Nanobody replacements at a helical surface of a Sigma-70-like protein

The target was a Sigma-70-like protein from Dinghuibacter, possibly a single domain of it. The site was an almost entirely helical surface bearing aliphatic, aromatic and charged side chains.

Target sequence: MHAIDLEPCVPGEIAADLDLIKRLQRKDLLAYRELIERYYSFVYMMALTLHRDETVADQYVLELFTHAWNHASGMTARGSLRSYFFKLIYAKYQRYVSMLPTIKEMV

Starting nanobody: QVQLVESGGGLVQPGGSLRLSCAASRSLSRVNENGWYRQAPGKERESVASHLFGILTIYADSVKGRFTISRDNAKNTVYLQMNSLKPEDTAVYYCTTFNFRKKHTSWGQGTQVTVSS

Predicted structure:
Amino acid sequence: MHAIDLEPCVPGEIAADLDLIKRLQRKDLLAYRELIERYYSFVYMMALTLHRDETVADQYVLELFTHAWNHASGMTARGSLRSYFFKLIYAKYQRYVSMLPTIKEMV
Amino acid sequence: QVQLVESGGGLVQPGGSLRLSCAASRSLSRVNENGWYRQAPGKERESVASHLFGILTIYADSVKGRFTISRDNAKNTVYLQMNSLKPEDTAVYYCTTFNFRKKHTSWGQGTQVTVSS
């Protein structure tokens, strides 16, 4: 998990992410659509890899993009949006794992 | 591969109302973008309304306050309620669904709306 660091952003990608973050903080609806277009596949495929379940992957997409819309004030200019979504995916997955009684009880 | 079928078009007087329906041939993902476009004779096709994730709506400035997009998940149907219709709303209206994963837009065949005295 810790070895799965995202590559450093290229300069153009950082500038695009910063612009998108500013617009989202102003509740720009077109920015939200751009955010989804850019990061949908990343969130969906990561969740699908973790769960092997398309219905659960759809839930990740819905929850994480809804969270991003409602909490854009918490996005920072220091990180990439890719890293932002990776952290949300990982946090949601760890909560899921911690709630599996068989795995928890075996440890 | 989803088929979209529009209905509810017709002839209506200025100031009148119509409700367009778009029935999908299979269940639409809750995370697709659903939309309506229109094309008047001799004009480019334009976006009219979009419904994103069942949370957010985007309208063309020319229809804000008059048109409302909505979705009935149980019926697999997207609606466009059109109020206070004007002659310039005359066009063929197409419903769409966009799959963000596949980057693919499915289009209906269109329904004619004519606003005339």

All structures and outcomes below were computed, and none was checked by experiment. Residues are numbered sequentially along each chain, not by an antibody scheme. Each candidate carried replacements in the nanobody and was compared with the parent, the best design up to that point.

1. The first candidate combined E33R, L56T and R101K. Glu33 (CDR1) had formed a salt bridge with target Arg33, Leu56 (CDR2) had touched target Leu29, Tyr32 and Trp69, and Arg101 (CDR3) had lain against target Tyr40 and Tyr44. It was predicted to bind worse and was set aside. No reliable pose emerged, although placing one arginine opposite another may have caused repulsion.

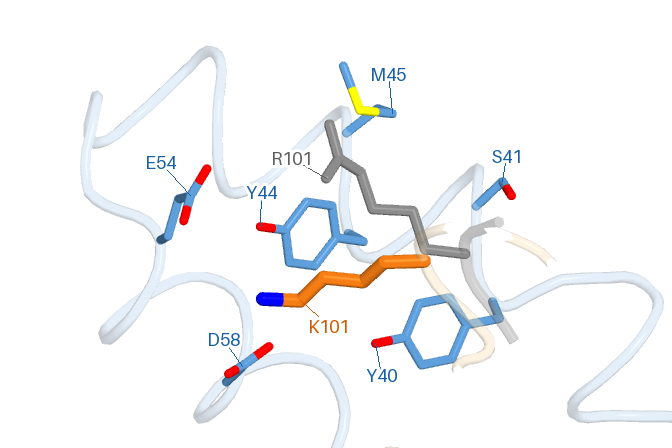
R101K, laid onto the parent's pose, near target Tyr40 and Tyr44, with the old side chain gray, the new one orange and target residues blue. The close-ups each come from a single predicted structure, whose polar contacts are dashed; the text follows the consensus of the predictions, so the two can differ.

2. F53I and I58A both altered CDR2, where Phe53 had contacted target Ile36, Tyr40, Val61, Leu62 and Phe65, and Ile58 target Leu29. The candidate scored above the parent and succeeded it. Ile53 met target Tyr32, Ile36, Leu62 and Phe65, while Ala58 only grazed Leu29. These contacts did not explain the gain.

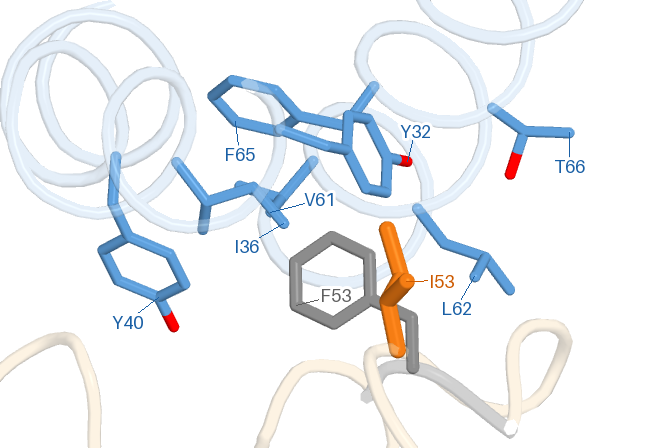
F53I among target Tyr32, Ile36, Leu62 and Phe65.

3. N32F, L52F and I53L came next. Asn32 (CDR1) had lacked a steady partner, Leu52 (CDR2) had rested on target Tyr32, Arg33 and Ile36, and Ile53 on target Tyr32, Ile36, Leu62 and Phe65. The set was predicted to weaken binding greatly and was dropped. The complex could not be modelled with confidence, leaving the cause unknown.

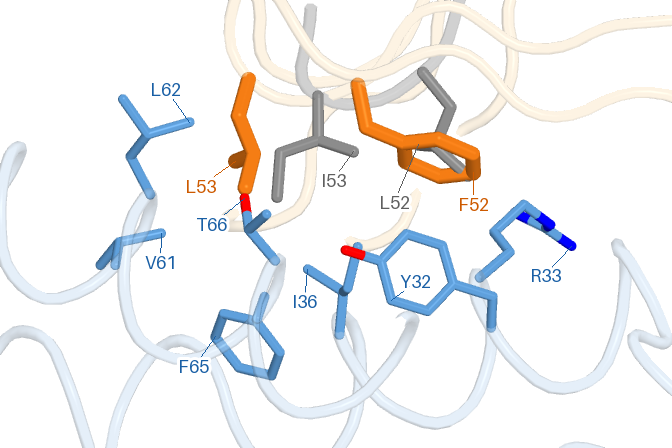
I53L and L52F near target Tyr32, Arg33, Ile36 and Leu62.

4. L52F was paired with K102S. Leu52 had touched target Tyr32, Arg33 and Ile36, whereas Lys102 (CDR3) had made no lasting contact. This candidate scored below the parent, which was retained. Phe52 kept the same partners, Ser102 remained free, and binder Phe98 settled against target Arg33, so the contacts offered no clear reason.

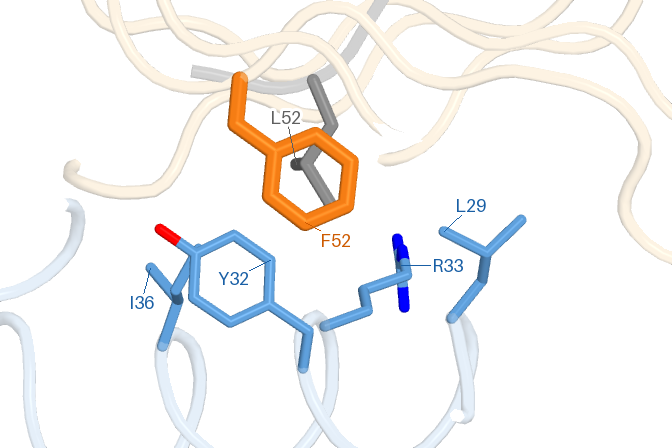
L52F beside target Tyr32, Arg33 and Ile36.

5. L56I and F98Y replaced a leucine lying against target Leu29, Tyr32 and Trp69 and a CDR3 phenylalanine that brushed target Arg33 and Glu37. The result was predicted to bind more tightly and became the parent. Ile56 preserved the leucine's contacts, although binder Ile53 lost target Ile36. Tyr98 packed against and hydrogen-bonded to target Glu37, which also gained a salt bridge from binder Lys103. The added hydroxyl plausibly helped by giving that carboxylate a donor.

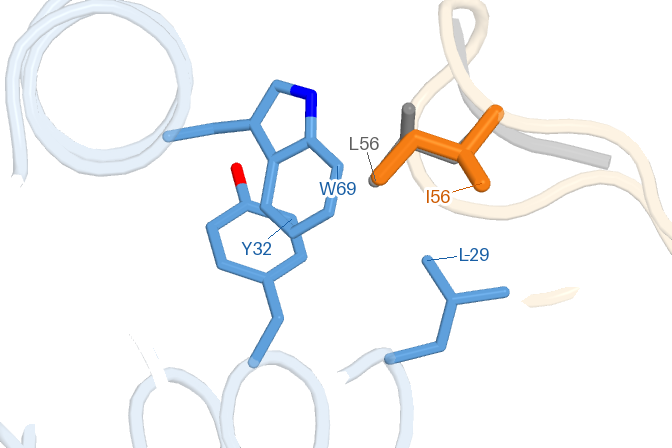
L56I with target Leu29, Tyr32 and Trp69.

6. This candidate carried I53F, I56V and R101M. Ile53 had touched target Tyr32 and Phe65, and Ile56 target Leu29, Tyr32 and Trp69; Arg101 had lain on target Tyr40 and Tyr44, hydrogen-bonding to the latter. Together the replacements were predicted to boost binding, and all were carried forward. Phe53 reached target Tyr32, Ile36 and Leu62, and Met101 spread over target Tyr40, Ser41, Tyr44 and Met45. This broader packing may have outweighed the retreat of Val56, which only skimmed target Leu29.

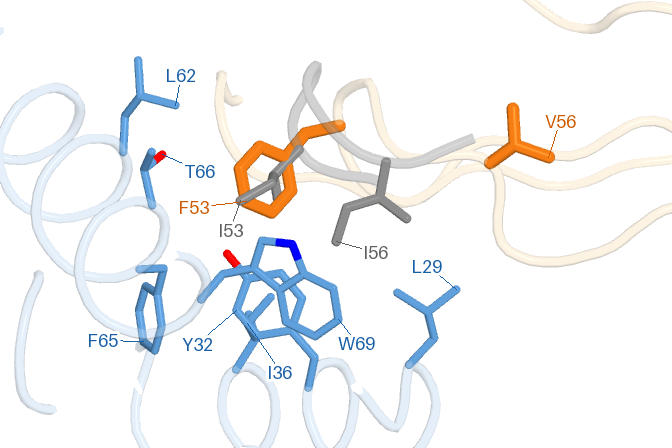
I53F and I56V near target Leu29, Tyr32, Ile36 and Leu62.

7. I55V shortened a CDR2 residue touching target Leu29 and Tyr32, and M101K replaced the methionine covering target Tyr40, Ser41, Tyr44 and Met45. The pair was predicted to bind far more weakly and was not kept. Val55 met target Thr66 instead, and binder Arg30 lost target Leu62. Lys101 retained both tyrosines and hydrogen-bonded to Tyr44, but gave up Ser41 and Met45. Lost packing may have contributed, though neither replacement was isolated.

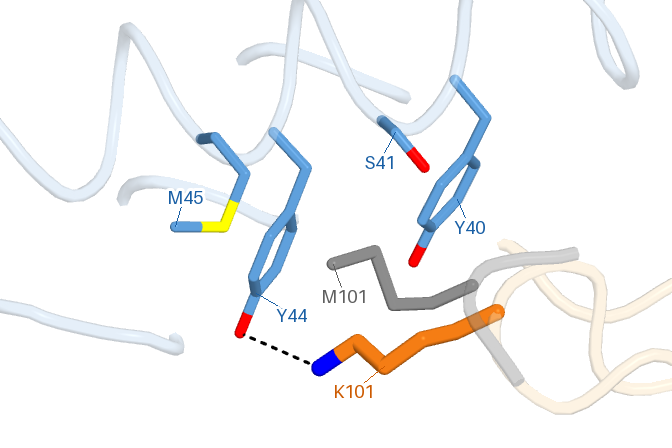
M101K beside target Tyr40, Ser41, Tyr44 and Met45.

8. I55V and M101K were applied to the same parent with F53L and T57P. Phe53 had contacted target Tyr32, Ile36 and Leu62, and Thr57 (CDR2) target Leu29. The candidate was predicted to bind worse, and the parent stood. Leu53 held only Leu62, Val55 again met target Thr66, and Pro57 had no steady partner. Lys101 added a salt bridge to target Asp58, which apparently did not offset the thinner hydrophobic contact.

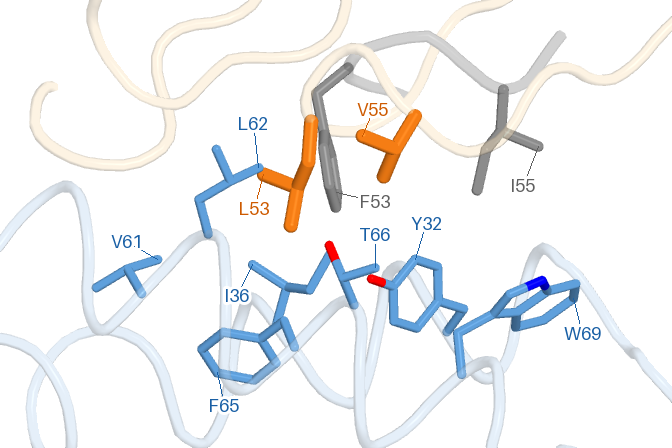
F53L and I55V near target Tyr32, Ile36, Leu62 and Thr66.

9. S29A and L52S changed a CDR1 serine that grazed target Tyr40 and the leucine on target Tyr32, Arg33 and Ile36. They were predicted to diminish binding sharply and were discarded. Ala29 made no stable contact, Ser52 scarcely reached Tyr32, and binder Arg30, Val31 and Met101 each lost a contact. A small polar residue at 52 probably left this patch poorly covered.

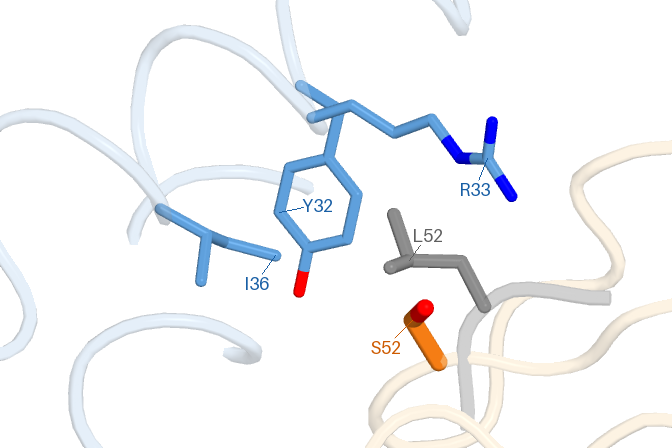
L52S facing target Tyr32, Arg33 and Ile36.

10. E33M and Y98F replaced the glutamate salt-bridged to target Arg33 and the tyrosine hydrogen-bonded to target Glu37. The candidate scored far below the parent and went no further. Met33 still lay against Arg33 but could not pair with its charge, Phe98 made only glancing contacts, and binder Lys103 lost its bridge to Glu37. Depriving two charged target residues of polar partners was the likely cost.

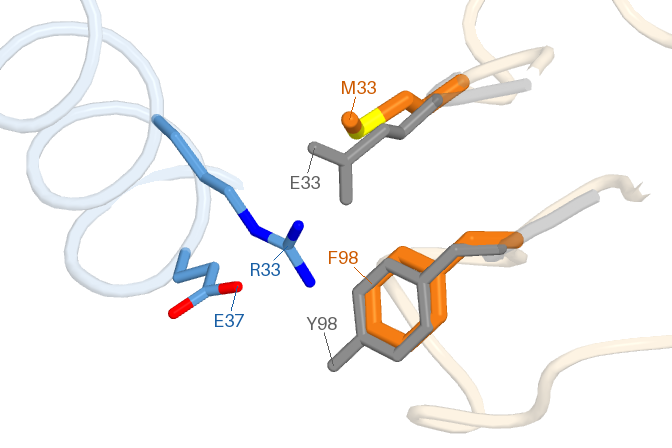
E33M and Y98F opposite target Arg33 and Glu37.

11. L52F, I55V, M101R and K102S were combined. Leu52 had touched target Tyr32, Arg33 and Ile36, Ile55 target Leu29 and Tyr32, and Met101 target Tyr40, Ser41, Tyr44 and Met45; Lys102 had no regular partner. This candidate was predicted to bind better and became the parent. Phe52 kept the leucine's partners, Val55 met target Leu62 and Thr66, and Arg101 lay on Tyr40 and Tyr44, hydrogen-bonding to the latter. The pose shifted: binder Arg30 and Val31 lost contacts, while binder Ser50 and framework residues Tyr37 and Ser47 gained hydrogen bonds to target Arg33. That network may explain why replacements present in earlier losing candidates fared better here.

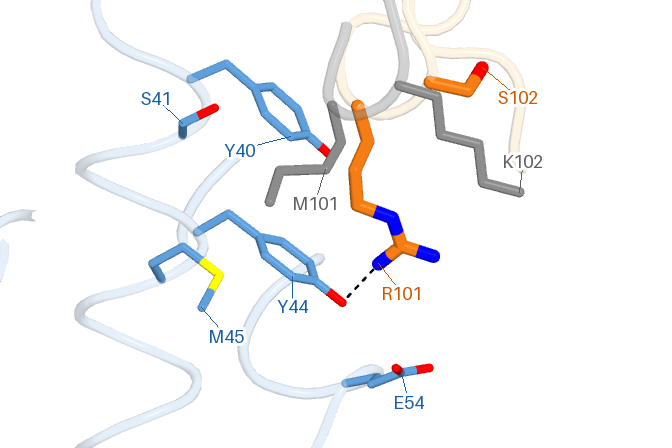
M101R and K102S near target Tyr40, Tyr44 and Met45.

12. F53L and V56T followed. Phe53 had by then been resting on target Ile36, Val61, Leu62 and Phe65, and Val56 on target Tyr32, Thr66 and Trp69. The pair was predicted to weaken binding markedly and was rejected. Leu53 lost Ile36, while Thr56 kept the aromatic partners and hydrogen-bonded to Thr66. All three recently gained hydrogen bonds to target Arg33 disappeared, suggesting that CDR2 packing supported that network.

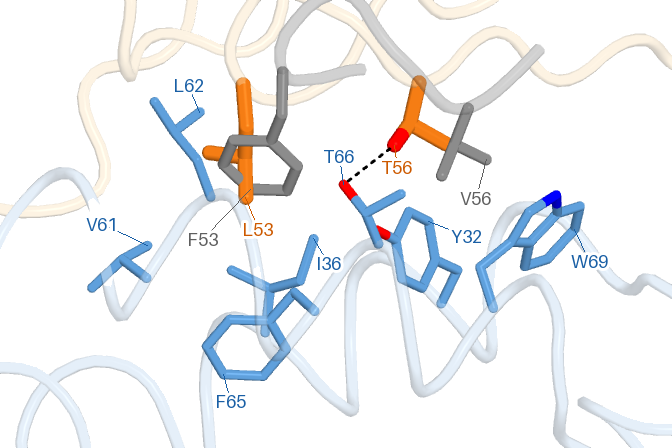
F53L and V56T near target Ile36, Leu62, Thr66 and Trp69.

13. F53L was next paired with K103R, replacing the same phenylalanine and the CDR3 lysine bridged to target Glu37. The candidate was predicted to bind much worse, so the parent remained. Leu53 touched only target Ile36 and Leu62, and Arg103 bonded to the backbone of Glu37 rather than its charge. Binder Val31 and Tyr98 gained packing, but the three hydrogen bonds to target Arg33 were again lost. Leucine seemed a poor fit at 53, although it was never tested alone.

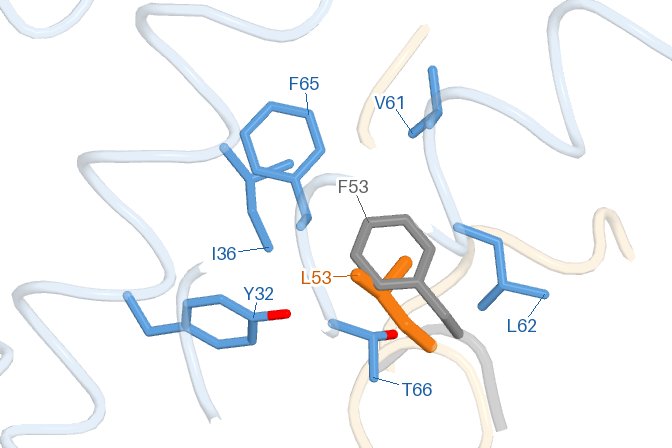
F53L among target Ile36, Val61, Leu62 and Phe65.

14. F52L, F53V and F100Y changed three phenylalanines. Phe52 had covered target Tyr32, Arg33 and Ile36, Phe53 target Ile36, Val61, Leu62 and Phe65, and Phe100 (CDR3) target Arg33, Ile36, Glu37 and Tyr40. The candidate scored well below the parent and was abandoned. Leu52 kept only Tyr32, Val53 kept Ile36 and Leu62 and made a backbone hydrogen bond to Tyr32, and Tyr100 lost Arg33. Despite new CDR1 contacts, reduced packing and two broken hydrogen bonds around target Arg33 probably dominated.

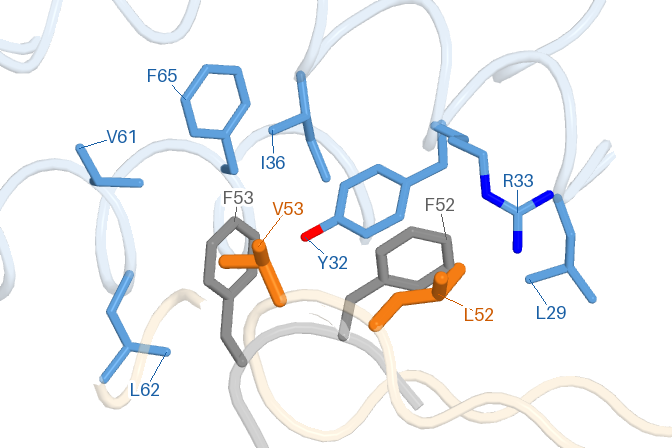
F53V and F52L near target Tyr32, Arg33, Ile36 and Leu62.

15. N32Y, V56I, T57E and R101K were made together. Asn32 had brushed target Tyr40 and Thr57 target Trp69; Val56 had touched target Tyr32, Thr66 and Trp69, and Arg101 target Tyr40 and Tyr44. The set was predicted to diminish binding greatly and was not adopted. The new binder tyrosine met target Tyr40 and Val61, Ile56 kept the valine's partners, and Glu57 had none. Lys101 lost Tyr44, and the three hydrogen bonds to target Arg33 vanished. These losses presumably outweighed a new salt bridge from binder Arg30 to target Asp58.

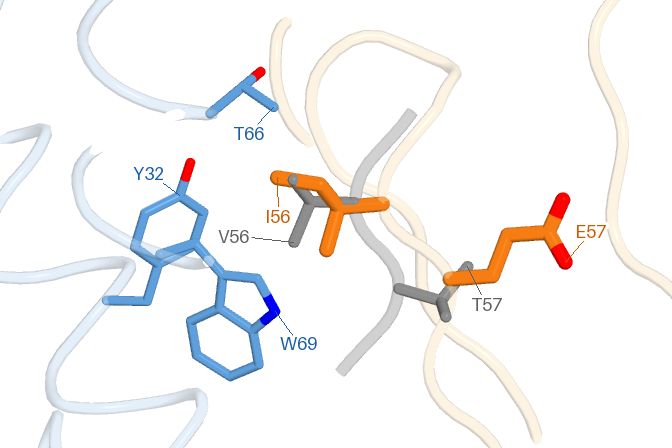
V56I and T57E near target Tyr32, Thr66 and Trp69.

16. F52I and R101G replaced the ring on target Tyr32, Arg33 and Ile36 and the arginine on target Tyr40 and Tyr44. The candidate was predicted to bind far more weakly, leaving the parent in place. Ile52 touched target Leu29 and Tyr32, Gly101 hardly reached Tyr40, and binder Tyr37 and Ser47 lost their bonds to target Arg33. Removing bulk from both loops probably loosened the interface.

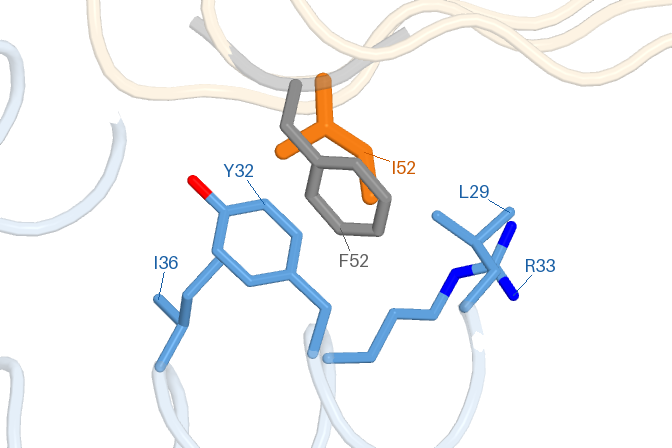
F52I beside target Leu29, Tyr32, Arg33 and Ile36.

Candidate 11 was the best design overall, with a confidently modelled interface, and was predicted to bind far better than the start. Its net replacements were L52F, I55V, L56V, I58A, F98Y and K102S.

Final nanobody: QVQLVESGGGLVQPGGSLRLSCAASRSLSRVNENGWYRQAPGKERESVASHFFGVVTAYADSVKGRFTISRDNAKNTVYLQMNSLKPEDTAVYYCTTYNFRSKHTSWGQGTQVTVSS

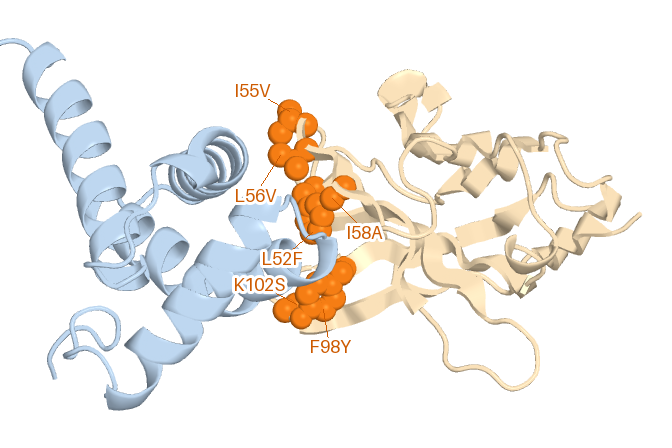
The final complex, with the target pale blue, the binder pale orange and side chains that differ from the start as orange spheres.

The predictions favored hydrophobic packing combined with polar partners for target Arg33 and Glu37, although no replacement was tested singly. Binder Glu33, Tyr37, Ser47 and Ser50 supplied a negative charge and hydrogen bonds to the arginine, while Tyr98 and Lys103 supplied a donor and a positive charge to the glutamate. In the final pose, phenylalanines at binder positions 52, 53 and 100 surrounded target Ile36, and valines at 55 and 56 covered target Leu62, Thr66 and Trp69. Position 101 suited a long side chain, arginine or methionine, against target Tyr40 and Tyr44.

The predictions disfavored candidates that removed the charge at binder position 33, or placed serine at 52, leucine or valine at 53, threonine at 56, or lysine or glycine at 101. Once the hydrogen-bond network around target Arg33 had formed, every candidate that disrupted it scored far lower, whatever contacts it gained elsewhere.